# Side-chain changes in a minibinder against TM_1000

The starting design is a 94-residue minibinder that rests its second and third helices against a mostly helical face of UPF0332 protein TM_1000 from Thermotoga maritima. All structures and effects of sequence changes are inferred from computation rather than measured.

Target: MNEKEKIIEYWRRRARECLDDAKLLLKNERLHSAVNRIYYALFYQVSALLLAKGLSFSKHSGVLAAFNREFVKTGKVNKELGKFYNRMFEHRKTGDYGELVEFEEENVKDWIRKAEGFLDAIEKLIEDLKRA

Starting design: GEGKKAEAIKVIKRVLAEAAEVAQAEAEANKEEVTDNTMDTTMLNAMSPIKSAVDAEGVLQNSDEIGDIAYDYIMSVDLDGLDNYSELIEYLSQ

A model of the two together, with the target as the first chain:
């Protein structure tokens, strides 16, 4: 396994670990922290996908923009997944600035379920790129 | 419905054009090259002012709904046909 493949595998593992952390945080009623972990699960998985295409970025907004342009606008990723990532990106920004927004437990539970599907969908794309 | 969505899109386009004007001025002042990723980033970063403007005009109140409509519009912009902020601003001003 070359260095790029090792980094991709590491980020995929980090994505799953972040989502597992979000579940534990939800169980302990740490909703704000859970949302943070949901976002990072998506971020790591998307970063792995972009690296599989030879792309990497130093800023979170660069990752978001590249994901949308390379995968969502091209139809490789369902637009509803693009909307979900964008929404979690926005919630992460809100939370990072100490925003007054309160998260509801039922919403966080739903977002964790959607994140599982997101990671699975992106996983398939990473595997397809490895076989190409 | 449809009337509120169309009205929201008009506000969204206005806010995006304003963000592109600011980004153009900053790129020129800093002598920075503008790319597709730069223009995409500019539009996506305008999400907060978009939500504020649409909410303030009373068109829509739900932040996630506003965000979804704005996202759909931003994704409809074909940046391959736009080489710079001036062309993006013209596109948004139609």
């Amino acid at each position: 396994m070359n260095e790029k493949e090792k980094i991709i595998e590491y980020w995929r593992r980090r994505a799953r670990e972040c989502l597992d952390d979000a579940k534990l945080l939800l169980k302990n009623e740490r909703l704000h922290s859970a949302v943070n972990r949901i976002y990072y699960a998506l971020f790591y998985q998307v970063s792995a996908l972009l690296l599989a295409k030879g792309l990497s970025f130093s800023k979170h907004s660069g990752v978001l923009a590249a994901f949308n342009r390379e995968f969502v606008k091209t139809g490789k990723v369902n637009k509803e997944l693009g909307k979900f990532y964008n929404r979690m990106f926005e919630h992460r920004k809100t939370g990072d600035y100490g925003e007054l927004v309160e998260f509801e437990e039922e919403n966080v539970k739903d977002w964790i379920r959607k994140a599982e599907g997101f990671l699975d969908a992106i996983e398939k794309l990473i595997e397809d790129l490895k076989r190409a | 419905g449809e009337g509120k969505k169309a009205e929201a899109i008009k506000v969204i386009k206005r806010v995006l054009a304003e963000a592109a004007e600011v980004a153009q001025a900053e790129a020129e002042a800093n002598k920075e090259e503008v790319t597709d990723n730069t223009m995409d980033t500019t539009m996506l970063n305008a999400m907060s002012p978009i939500k504020s403007a649409v909410d303030a005009e009373g068109v829509l109140q739900n932040s996630d709904e506003i965000g979804d409509i704005a996202y759909d519009y931003i994704m409809s912009v074909d940046l391959d046909g736009l080489d710079n902020y001036s062309e993006l601003i013209e596109y948004l001003s139609q």

On helix 2, binder N37, D40, L44 and M47 meet target R69, K73, L64/A65 and E90, respectively. On helix 3, binder Y71 and M75 lie against target N68, while binder D68 and D72 pair with basic side chains. Every change below is made in the binder.

## 1. D72Y+M75Q

Binder D72 forms salt bridges with target K79 and K83, and M75 rests against target N68, V72 and K73. If the binder takes on D72Y+M75Q, its predicted engagement is greatly impaired. No reliable binding arrangement emerges, possibly because charge pairing and nonpolar contact are lost together.

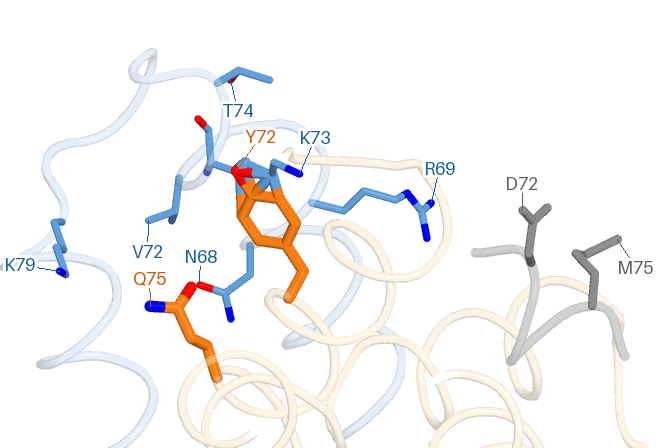
D72Y+M75Q near target V72, K73 and K79, with the old binder overlaid on the new pose, old side chains gray, new ones orange and target residues blue. Here and below, any dashes link polar atoms that lie close in one sampled model; the description keeps to bonds found in a majority of the models.

## 2. N45Y+Y71N

Binder N45 grazes target S61 and K93, while Y71 hydrogen-bonds to target N68 and lies across G82, K83 and N86. The variant looks, computationally, like a far worse binder than the running best. Its placement is uncertain, and asparagine may be too small to replace the ring.

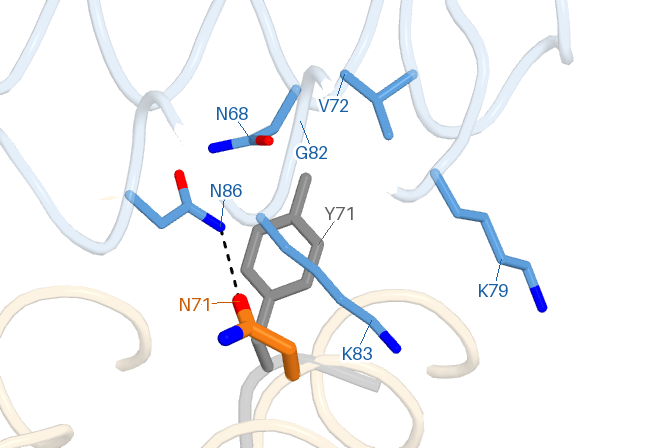
Y71N among target N68, G82, K83 and N86.

## 3. D40L+N45E

Binder D40 pairs with target K73, and N45 lightly meets target S61 and K93. These changes sharply weaken predicted affinity. The complex is too uncertain for contacts to explain why.

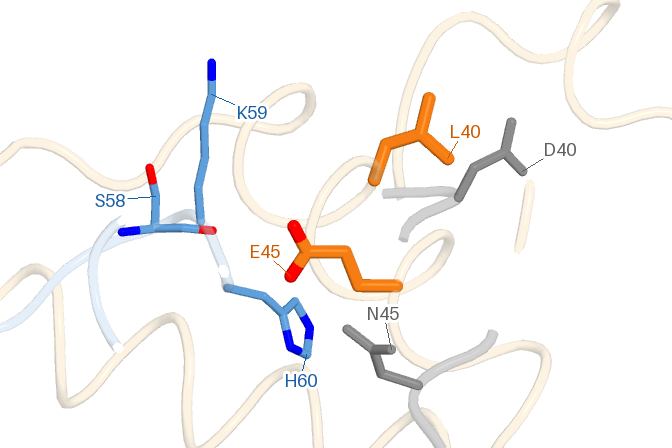
D40L+N45E with target S58, K59 and H60, the old binder overlaid on the new pose.

## 4. Y71S+V77D

Binder Y71 spans target N68, G82, K83 and N86, and loop residue V77 makes a backbone hydrogen bond with target K73. Evaluated together, the changes badly hurt modelled binding. Again no dependable arrangement appears, consistent with a need for the ring, although neither change is isolated.

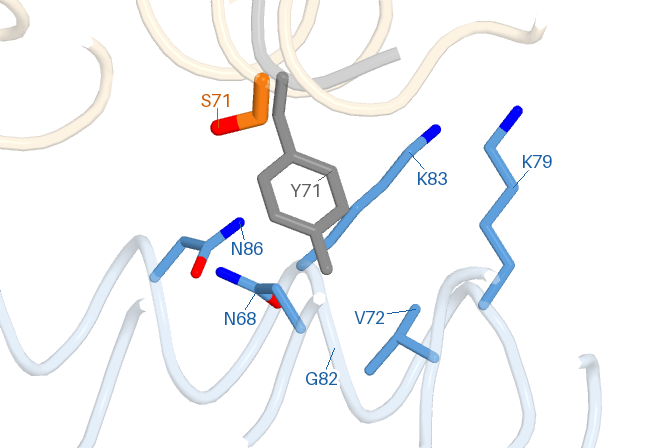
Y71S among target N68, G82, K83 and N86.

## 5. D36A+T41A

On helix 2, binder D36 skims target R69, and T41 skims target S61, G62 and A65. For the binder carrying D36A+T41A, predicted association is strongly favored, making it the running best.

A41 settles against target S61, binder N37 against target A65 and A66, and binder D40 against target R69, though binder V77 loses its hydrogen bond. Smaller side chains plausibly let the helix seat more closely.

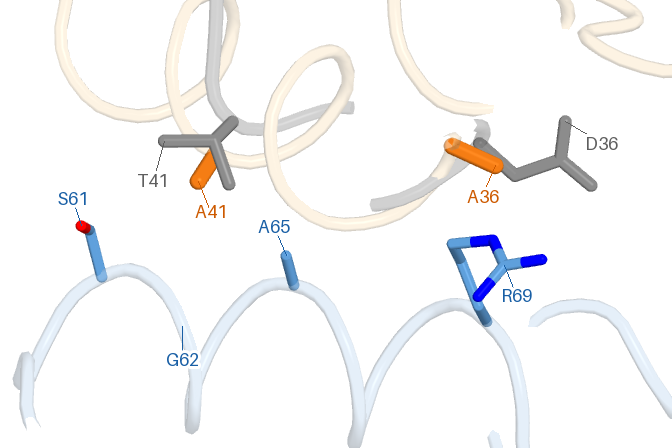
D36A+T41A beside target S61, G62, A65 and R69.

## 6. S48E+M75L

Binder S48 just reaches target E90, while M75 covers target N68, V72 and K73. S48E+M75L is predicted to be about binding-neutral and is not kept. L75 contacts target V72, K73 and K79, while E48 approaches the like-charged target E99. Leucine may substitute adequately, or opposing effects may cancel.

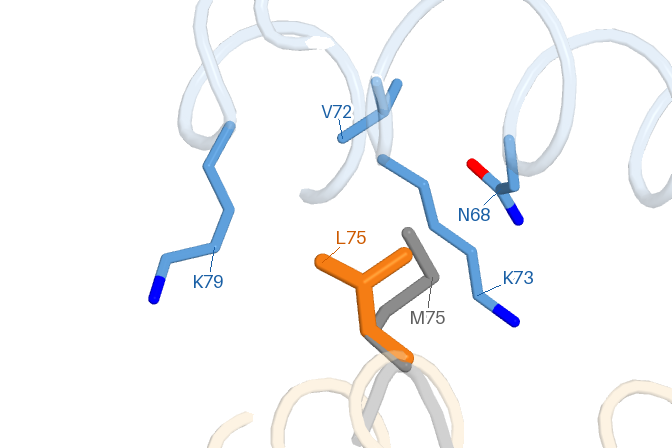
M75L near target N68, V72, K73 and K79.

## 7. E32W+N45W

Binder loop residue E32 brushes target K59, and N45 now hydrogen-bonds to target S61 and K93. With both tryptophans, engagement is expected to be severely impaired. W32 finds no lasting partner. W45 meets target F89, K93 and Y97 but retains only the backbone hydrogen bond, suggesting that added bulk poorly replaces polar contacts here.

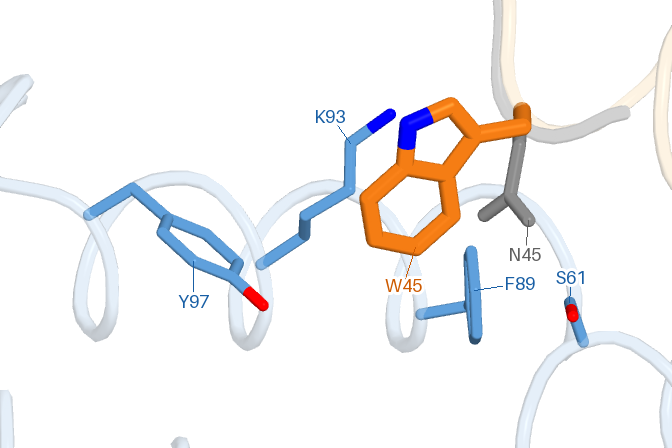
N45W near target S61, F89, K93 and Y97.

## 8. L44Y+D72Y

Binder L44 lies against target L64 and A65, and D72 bridges target K79 and K83. This variant is modelled as a much worse binder than the running best. It has no trustworthy placement, like design 1, so suspicion falls on their shared loss of D72.

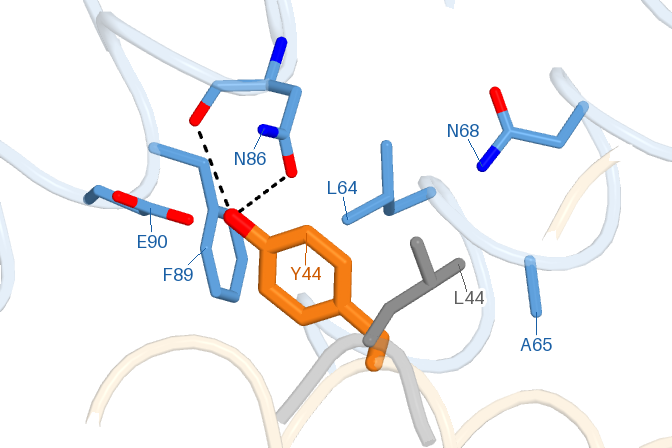
L44Y near target L64, A65, N68 and N86.

## 9. N45E+S52R

Binder N45 hydrogen-bonds to target S61 and K93, whereas S52, further along helix 2, has no consistent contact. The pair leaves predicted affinity about as is and is not adopted. E45 keeps a hydrogen bond to target S61 and forms a salt bridge with K93, apparently filling the role of asparagine. R52 remains unengaged.

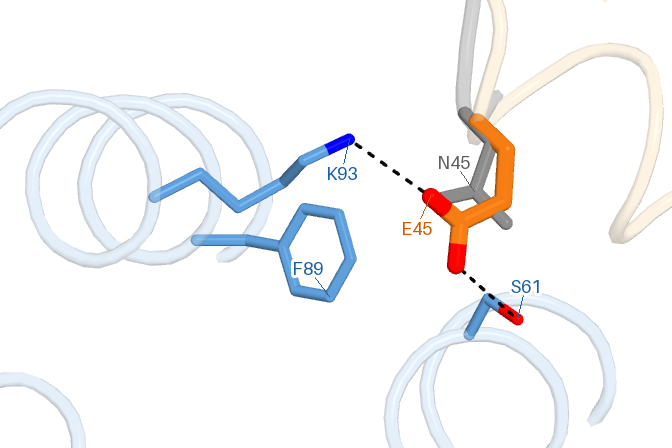
N45E near target S61, F89 and K93.

## 10. A36E+A41V

Binder A36 grazes target R69, and A41 sits against target S61. On evaluation, the changes hurt computed binding. Both positions keep their partners, but binder N37 trades its contacts with target G62, A65 and A66 for R69. The larger side chains may hold this end of helix 2 away from the surface.

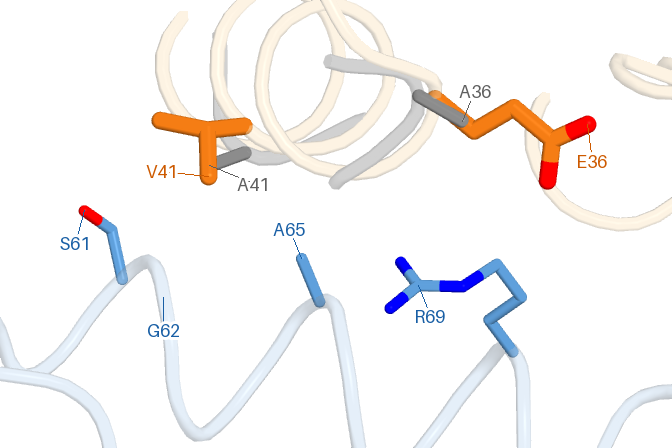
A36E+A41V beside target S61, G62, A65 and R69.

## 11. D40L+S52R

Binder D40 forms salt bridges with target R69 and K73, while S52 has no regular partner. With D40L+S52R, modelled association is strongly favored over the running best, and both changes carry forward.

L40 lies against target A65 and R69, R52 only brushes target E99, and binder S48 gains a hydrogen bond to target E90. Leucine plausibly suits the alanine methyl and the nonpolar stem of arginine, though its effect is not isolated. The loss in design 3 suggests that it depends on context, perhaps on the alanines at binder positions 36 and 41.

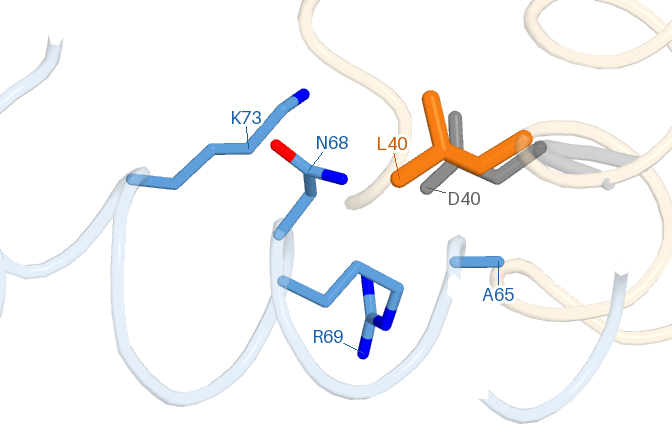
D40L near target A65, N68, R69 and K73.

## 12. L40F+N45E

Binder L40 contacts target A65 and R69, and N45 hydrogen-bonds to target K93. L40F+N45E is roughly neutral for predicted binding and is set aside. F40 additionally reaches target N68 and K73, while E45 bonds to target S61 instead. The patch appears to accommodate a ring without evident benefit.

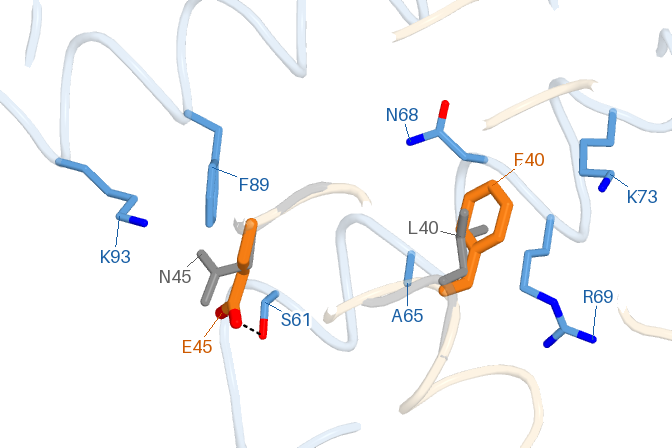
L40F+N45E with target S61, A65, R69, K73 and K93.

## 13. N45E+D80E

Binder N45 bonds to target K93, and loop residue D80 scarcely reaches target R69. If the binder takes on N45E+D80E, its predicted engagement is slightly enhanced, and it becomes the running best.

E45 hydrogen-bonds to target S61, and E80 forms a salt bridge with target R69. The longer reach of E80 may account for the gain, since N45E also occurs in neutral designs, but neither change is tested alone.

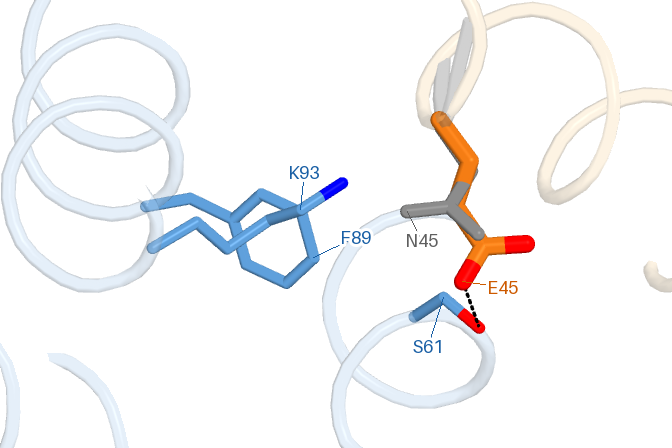
N45E beside target S61, F89 and K93.

## 14. L44Y+E80D

Binder L44 touches target L64, and E80 pairs with target R69. In the prediction, this variant looks like a worse binder than the running best. Y44 adds contact with target A65 and a hydrogen bond to N68, but the salt bridge at position 80 disappears and binder N37 loses contact with target A65 and R69. Either change could be responsible.

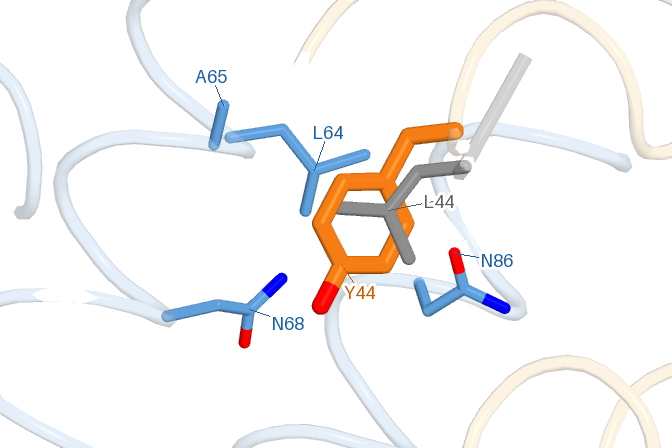
L44Y among target L64, A65, N68 and N86.

## 15. E7A+L44Y

Binder E7, on helix 1, has no persistent target contact, while L44 meets target L64. The combination probably weakens predicted affinity. Y44 again bonds to target N68, while binder N37 loses target A65 and binder E80 loses its salt bridge. The recurrence suggests that tyrosine gains contacts at the expense of other residues.

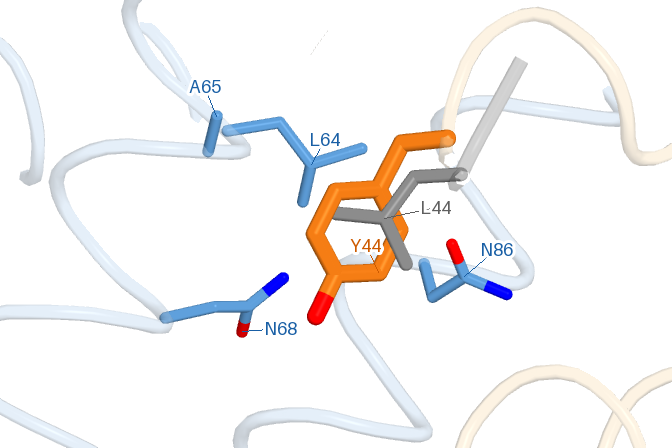
L44Y beside target L64, A65, N68 and N86.

## 16. M47Y+Y71Q

Binder M47 rests on target E90, and Y71 spans target N68, K79, G82, K83 and N86. When evaluated, the pair greatly hurts modelled binding. Y47 hydrogen-bonds to target N86, but Q71 retains only target K83. Losing the broad aromatic contact is a likely cause, consistent with designs 2 and 4.

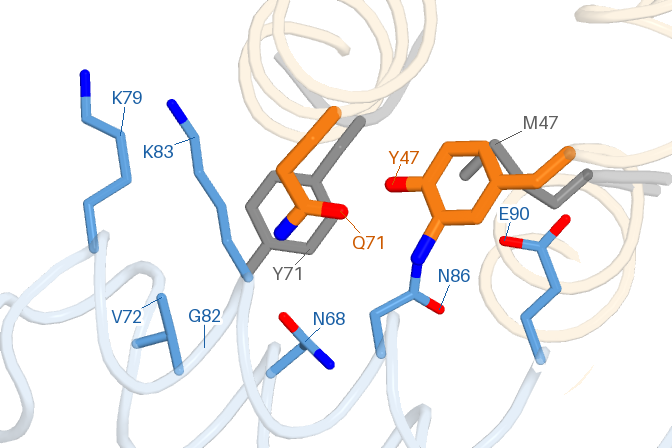
M47Y+Y71Q with target N68, K83, N86 and E90.

## The best design and what the target favors

Design 13 is the best overall, with far better predicted binding than the start. It carries D36A+D40L+T41A+N45E+S52R+D80E.

Final design: GEGKKAEAIKVIKRVLAEAAEVAQAEAEANKEEVTANTMLATMLEAMSPIKRAVDAEGVLQNSDEIGDIAYDYIMSVDLEGLDNYSELIEYLSQ

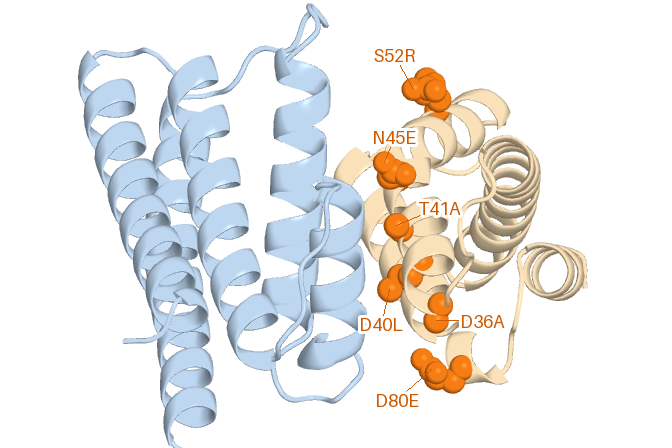
The final complex, with the target pale blue, the binder pale orange and side chains that differ from the start as orange spheres.

On binder helix 3, the predictions favor tyrosine at 71, bonded to target N68, and a nonpolar side chain at 75 against target V72 and K73. Acidic residues meet the surrounding positive charges: binder D68 pairs with target R87, D72 with target K79 and K83, and loop residue E80 with target R69.

On helix 2, they favor small residues at 36 and 41, which appear to let binder N37 hydrogen-bond to the target backbone at G62 and A66. In that setting, a hydrophobic residue suits position 40, leucine suits 44, and glutamate or asparagine suits 45, near target S61 and K93. Binder M47 and S48 engage target E90.

Because the changes come in pairs, these preferences remain inferences. The predictions argue against replacing binder Y71 with a smaller polar residue, exchanging D72 for tyrosine, enlarging 36 and 41 together, or placing bulky aromatics at 44 or 45.